Reading a minibinder's interface with ribosomal protein L23

The target is 50S ribosomal protein L23 from a marine metagenome: MNVNNQYAFKVDVNSTKREIKKAVEEYFSVEVNKVRVLKVKGKSKRSRFRIKKRPNWKKAYVSLAEGQTIDVGME

The starting binder, a miniprotein of 81 residues: PDLVERIVEKLFRRMRRRGISVSSSDFDLAVRALREVKDRGFSREEGVDYIFRVMTKNGRPVIFTIVMQDAVELLMRALSQ

Computed backbone of the complex, before any changes:
Amino acid sequence: MNVNNQYAFKVDVNSTKREIKKAVEEYFSVEVNKVRVLKVKGKSKRSRFRIKKRPNWKKAYVSLAEGQTIDVGME
Amino acid sequence: PDLVERIVEKLFRRMRRRGISVSSSDFDLAVRALREVKDRGFSREEGVDYIFRVMTKNGRPVIFTIVMQDAVELLMRALSQ
């Protein structure tokens, strides 16, 4: 979901900001201004004990250069 | 070609136009993964999580994980019509 020219992606914890920037720029043909990352712990079921622990992941927030947008699902 | 194949074909064509190397095994993996999302009736969040896990398990570069999140969004929009 984009907010003020910012987009979020779920990526592997070992992904770097450089890798994420390159991938977004290549695939969407846009100029990325900034990539921010947040490590997220994998979720477990709260009412039933953890049968499966989901792997940790990284949330990547990607900000685009002025006047550029990503239309996810276009084309 | 079914909805899943059409979506994956569209995104892979876009990747090729951008010079991103994709193989027939990449195509097959993507189709199988997205078909699972459709057939199991996953929500958008569940679908994204499943795709993330499949691409990570198969050692795919981050660009495939990002592209396939785009594919899940396309699928969810198509199913909501």
């Amino acid at each position: 979901m984009n907010v003020n020219n910012q987009y979020a992606f779920k990526v592997d914890v070992n992904s770097t900001k450089r890798e994420i920037k390159k991938a977004v720029e290549e695939y969407f043909s846009v100029e990325v201004n900034k990539v921010r990352v947040l490590k997220v712990k994998g979720k477990s079921k709260r009412s039933r004990f953890r049968i499966k622990k989901r792997p940790n992941w990284k949330k990547a927030y990607v900000s685009l250069a002025e006047g550029q947008t990503i239309d996810v699902g276009m084309e | 070609p079914d909805l899943v194949e059409r979506i994956v074909e569209k995104l892979f064509r876009r990747m090729r136009r951008r010079g991103i190397s994709v193989s027939s095994s990449d195509f097959d993996l993507a189709v199988r993964a997205l078909r699972e999302v459709k057939d199991r009736g996953f929500s958008r969040e569940e679908g994204v999580d499943y795709i993330f896990r499949v691409m990570t398990k198969n050692g795919r570069p981050v660009i495939f994980t990002i592209v396939m999140q785009d594919a899940v969004e396309l699928l969810m929009r198509a199913l909501s019509q």

The site includes a target helix bearing A23, Y27 and F28, strand residues F9 to V11 and W57, and the tail around V72. The binder meets it with helices 1, 3 and 4. Below, residues belong to the binder unless marked as the target's. All structures and binding changes are computed predictions, not observations.

Problem: Do I63V and D70H together weaken the starting binder's hold?

Solution: No, the predicted hold becomes firmer, and this mutant becomes the current lead. On helix 4, the smaller V63 still rests on target A23. H70 gives up the aspartate's hydrogen bonds to target Y27 and G73 but stays against target F28 and V72, while L11 and R14 gain hydrogen bonds. A largely neutral ring may suit these greasy neighbours better than a charge, though either edit could be responsible.

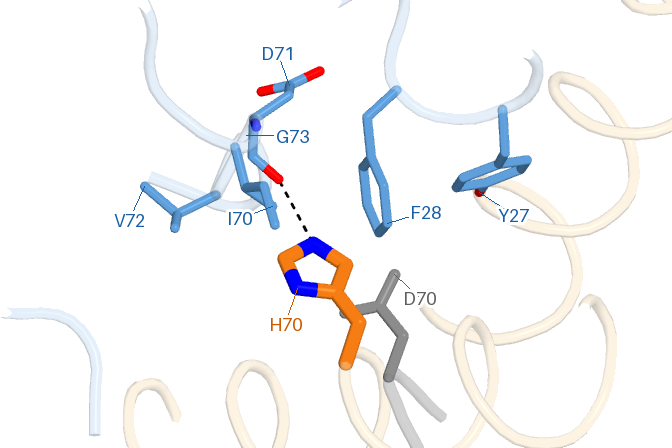
D70H near target Y27, F28, V72 and G73, with the old side chain gray, the new one orange and target residues blue. Each close-up shows one of several predicted models, with close polar atoms joined by dashes; the discussion ignores those that don't recur across predictions.

Problem: Should L11Y be avoided?

Solution: Not necessarily; it is predicted to be neutral, and the current lead stays. On helix 1, tyrosine lies against target Y27 as leucine does and keeps the same backbone hydrogen bond, so the ring finds no new partner. R14 loses two hydrogen bonds without evident cost.

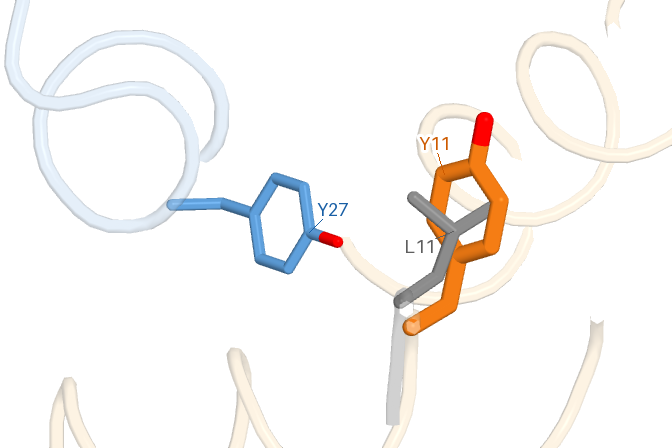
L11Y beside target Y27.

Problem: If we swap in R18K and Q69V, does the binder hold on any differently?

Solution: Yes, its predicted hold is far weaker. On helix 1, lysine keeps the hydrogen bond to target S29 but loses arginine's bonds to the backbone of target E26 and Y27. On helix 4, valine loses glutamine's contact with target F9 and K10, including a backbone hydrogen bond that its side chain cannot make. Either loss could matter.

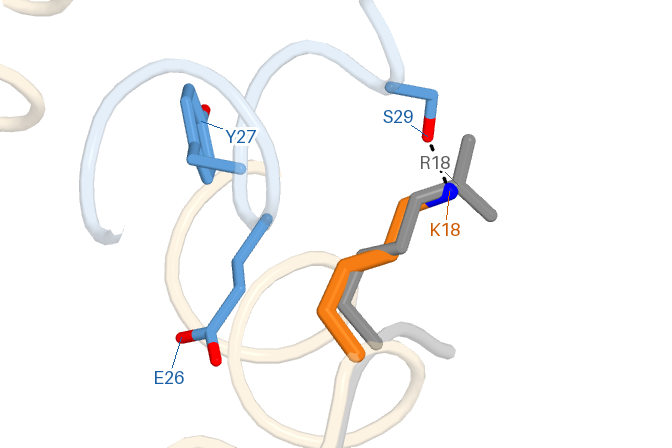
R18K with target E26, Y27 and S29.

Problem: Does the R14F, R53Y mutant bind more tightly or more loosely than the current lead?

Solution: More loosely, by prediction. F14 on helix 1 still touches target Y27 but cannot replace arginine's hydrogen bonds to the backbone of target Y27 and F28. Y53 on helix 3 removes a positive charge beside target R54 and meets target I51 instead. The missing bonds may outweigh any electrostatic relief.

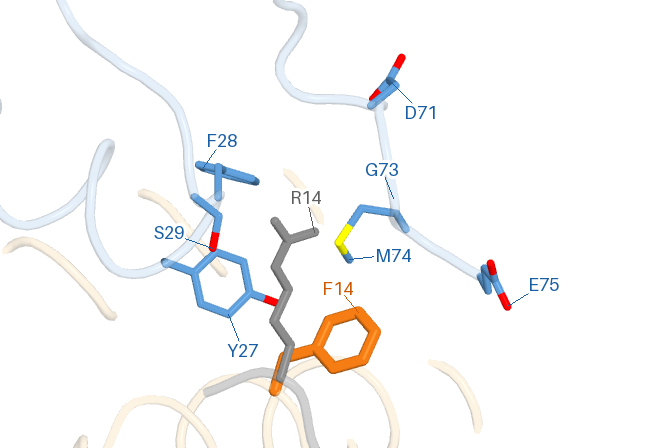
R14F near target Y27, F28 and S29.

Problem: Do F52H and L74R reduce the binder's hold?

Solution: Yes, the modelled hold is reduced. H52 on helix 3 keeps phenylalanine's neighbours, target K10, V11, D12 and W57, but is smaller and more polar. On helix 4, R74 only grazes the target's tail, whereas leucine rests on target M74. Both edits sacrifice hydrophobic surface, a plausible cause.

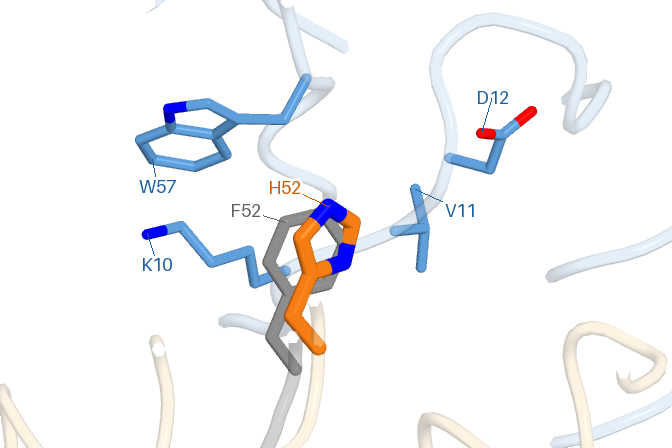
F52H among target K10, V11, D12 and W57.

Problem: Should R18H with I66F be avoided?

Solution: Yes, predicted binding drops sharply. H18 keeps only the hydrogen bond to target S29. On helix 4, I66 sits against target F9, V24 and F28; phenylalanine leaves F28 and reaches target V11, I20 and A23. These extra neighbours may signal crowding, although the bonds lost at 18 could also explain the drop.

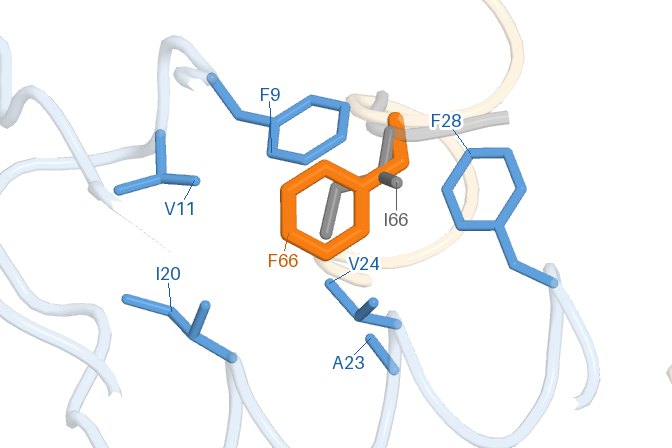
I66F among target F9, V11, I20, A23, V24 and F28.

Problem: If we swap in R18N and I66W, does the hold change?

Solution: Yes, it is predicted to be far weaker. The binder cannot be placed reliably on the target, so the new contacts are unknown. Tryptophan may be too bulky for isoleucine's niche, and asparagine may be too short to reach the target backbone as arginine does.

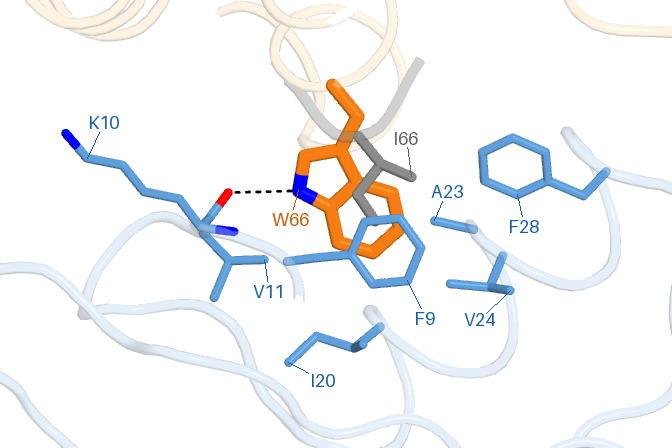
I66W with target F9, V24 and F28 among the surrounding residues.

Problem: Does F52I bind more tightly or more loosely than the current lead?

Solution: More loosely, the model predicts. Isoleucine retains only target K10, letting go of target V11, D12 and W57. This lone edit suggests that being hydrophobic is not enough here: the patch seems to need the reach of a flat ring.

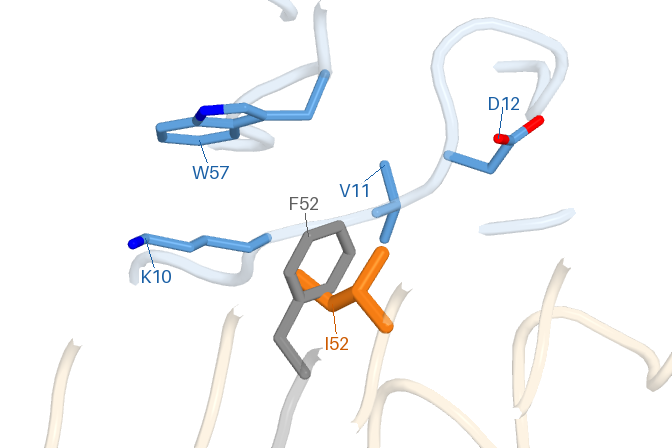
F52I with target K10, V11, D12 and W57.

Problem: Does F52W reduce the binder's hold?

Solution: Yes, the predicted hold is reduced. Tryptophan leaves target D12, adds target P55 and N56, and hydrogen-bonds to the backbone of target V11. Elsewhere, R14 loses its bond to target F28. The larger ring may shift the binder's seating, so a wider reach need not mean a better fit.

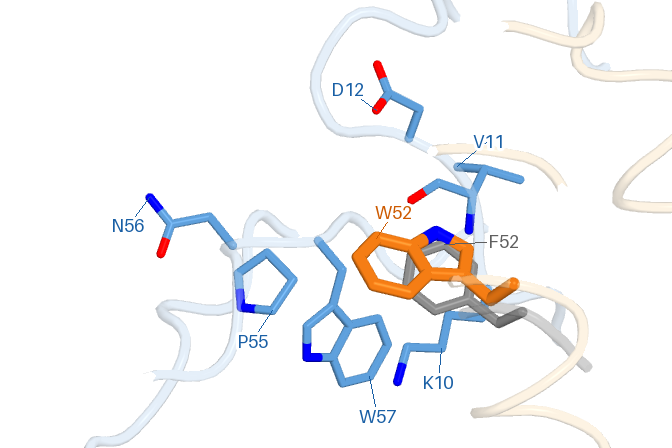
F52W with target K10, V11, D12, P55, N56 and W57.

Problem: Should M15I be avoided?

Solution: Yes, predicted binding drops. Both side chains touch target Y27 from helix 1, so their own contacts do not explain it. L11 loses its backbone hydrogen bond to that tyrosine, perhaps because the stiff, branched isoleucine nudges the helix.

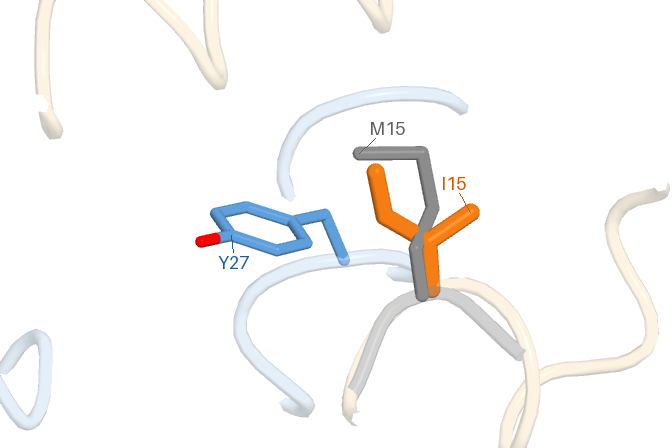
M15I beside target Y27.

Problem: If we swap in M15A and H70M, does the binder hold on any differently?

Solution: Not really; the prediction is about the same, and the current lead stays. Even alanine at 15 touches target Y27. M70 keeps histidine's contacts with target F28 and V72 and adds target F9, in keeping with a hydrophobic patch. Both edits may be harmless, or their effects may cancel.

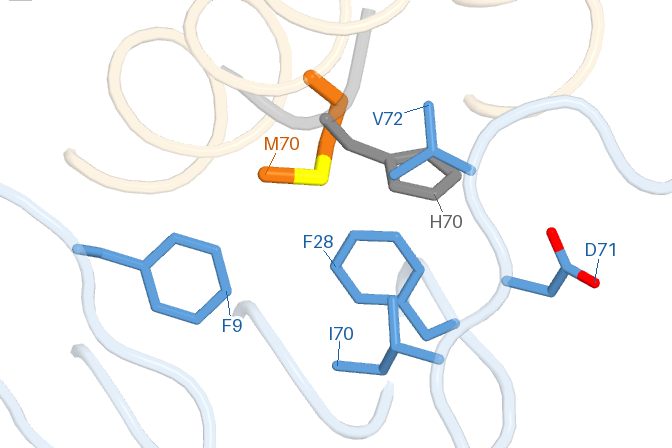
H70M near target F9, F28 and V72.

Problem: Does the L11W, R18Y mutant bind more tightly or more loosely than the current lead?

Solution: More loosely, as modelled. W11 adds target F28 to its contact with target Y27. Y18 keeps the hydrogen bond to target S29 but loses those to the backbone of target E26 and Y27, and D49 loses its salt bridge to target R54. The extra packing may not repay these polar losses.

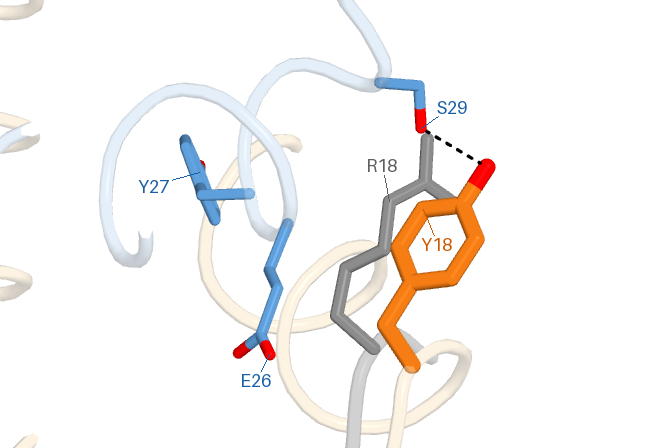
R18Y with target E26, Y27 and S29.

Problem: Do R18Q and R77H reduce the binder's hold?

Solution: No, the predicted hold becomes firmer, and this mutant is now the current lead. Q18 loses the hydrogen bond to target Y27 but rests against that residue and still bonds to target S29 and the backbone of target E26. Lysine, histidine and tyrosine all miss the E26 bond. On helix 4, H77 settles on target V72, where arginine has no lasting contact. Either edit may supply the gain.

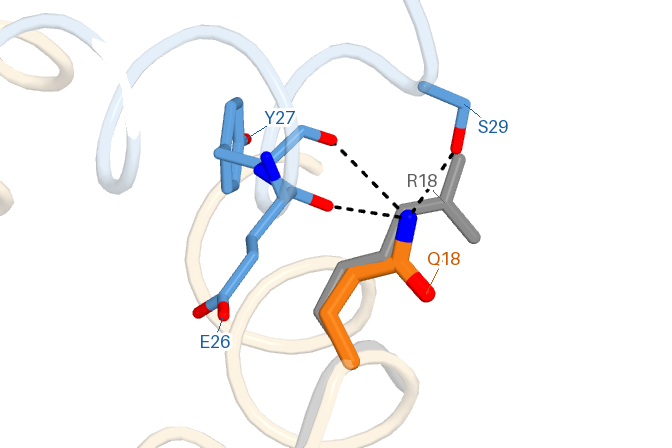
R18Q with target E26, Y27 and S29.

Problem: Should F52W with H77R be avoided?

Solution: Yes, modelled binding drops. W52 again trades target D12 for target P55 and N56, and the restored arginine loses touch with target V72. Since F52W alone hurts the previous lead, this cannot show what H77 is worth.

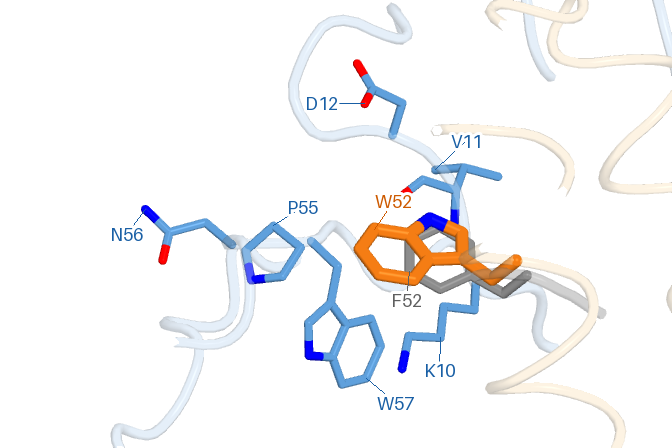
F52W near target V11, D12, P55, N56 and W57.

Problem: If we swap in R14H and D49E, does the hold change?

Solution: Yes, it is predicted to loosen. H14 keeps the hydrogen bond to the backbone of target Y27 but loses those to target F28 and S29. On helix 3, E49 preserves aspartate's salt bridge with target K10. That makes the shorter reach at 14 the likelier cause, though it is not isolated.

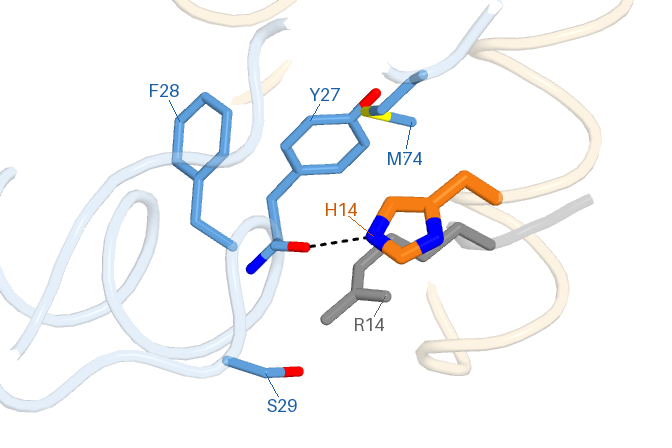
R14H near target Y27, F28 and S29.

Problem: Does the R14Y, R53Y mutant bind more tightly or more loosely than the current lead?

Solution: Far more loosely, by prediction. Y14 keeps hydrogen bonds to target Y27 and S29 but not to the backbone of target F28, which phenylalanine and histidine also miss. Y53 again leaves target R54 for target I51, and L11 loses its bond to target Y27. These changes do not readily explain so large a drop.

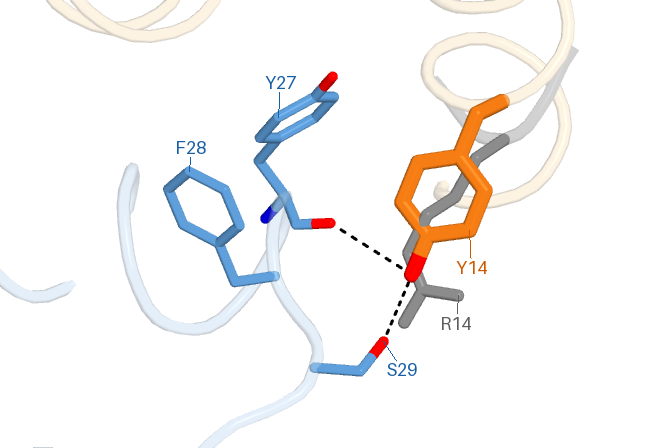
R14Y with target Y27, F28 and S29.

Problem: Do V63I and H77V reduce the binder's hold?

Solution: Yes, the computed hold is reduced. I63 touches target Y27 as well as target A23, while V77 loses histidine's contact with target V72 and Q18 loses its bond to target E26. Valine may be too short at 77, or the added bulk at 63 may displace neighbours.

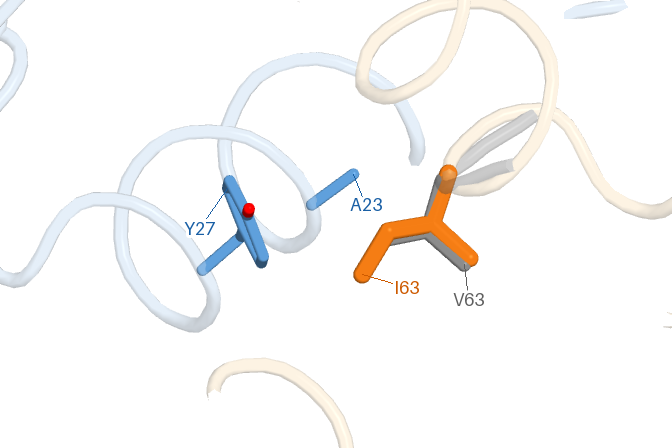
V63I with target A23 and Y27.

Problem: Should F52W on its own be avoided in the current lead?

Solution: Yes, predicted binding drops. Tryptophan again gains target P55, N56 and the hydrogen bond to target V11 while leaving target D12. Here R14 keeps its bonds, so their disruption cannot be the general explanation. Phenylalanine may simply match this patch's shape better.

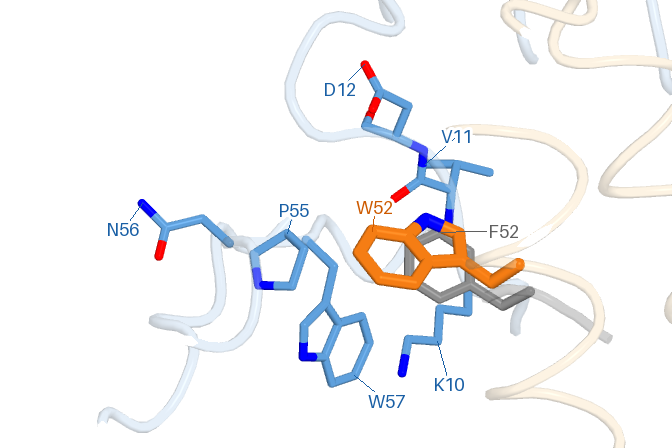
F52W among target K10, V11, D12, P55, N56 and W57.

Problem: If we swap in L74V, does the binder hold on any differently?

Solution: Yes, it is predicted to hold on better, and the edit is kept. In the current lead, L74 touches only target V72; valine touches both target V72 and M74, and I7 on helix 1 also reaches that methionine. The smaller side chain may let the target's tail nestle closer, outweighing Q18's lost bond to target S29.

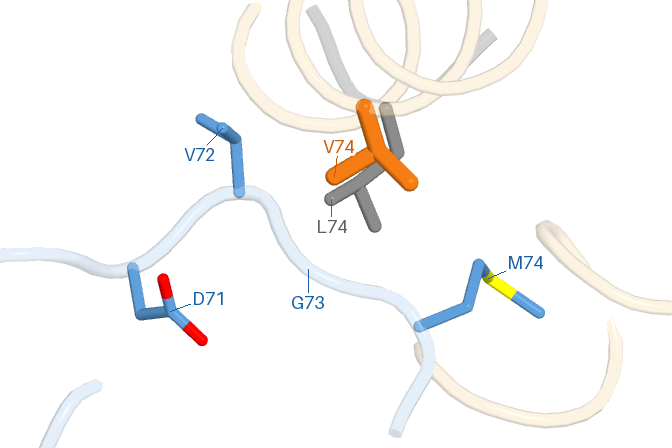
L74V near target D71, V72, G73 and M74.

The best design overall carries R18Q, I63V, D70H, L74V and R77H. Its modelled interface is confident, and it is predicted to bind far better than the start: PDLVERIVEKLFRRMRRQGISVSSSDFDLAVRALREVKDRGFSREEGVDYIFRVMTKNGRPVVFTIVMQHAVEVLMHALSQ

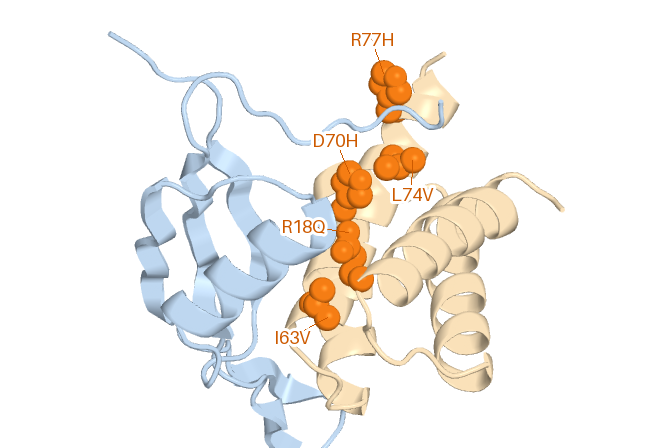
The final complex, with the target pale blue, the binder pale orange and side chains that differ from the start as orange spheres.

At the end of the target's helix, the predictions favor flexible hydrogen-bond donors: arginine at 14 for the backbone of target Y27 and F28, and glutamine at 18 for that of target E26. L11 and M15 adjoin target Y27, and tyrosine at 11 is tolerated. Along the target's strand, they favor phenylalanine at 52 and retain glutamine at 69 and an acid at 49, both engaging target K10.

On helix 4, the predictions favor modest hydrophobic side chains: valine at 63 against target A23, isoleucine at 66 against target F9 and V24, and valine at 74 against the tail. Histidines at 70 and 77 cover target V72, and methionine may also serve at 70. Among the retained edits, only L74V is tested alone.

The predictions argue against isoleucine or tryptophan at 52 and isoleucine at 15. Less certainly, since these come in paired edits, they disfavor rings at 14, 18 and 66, tyrosine at 53, valine at 69 and arginine at 74. Overall, they favor a close fit and well-placed backbone hydrogen bonds over added bulk.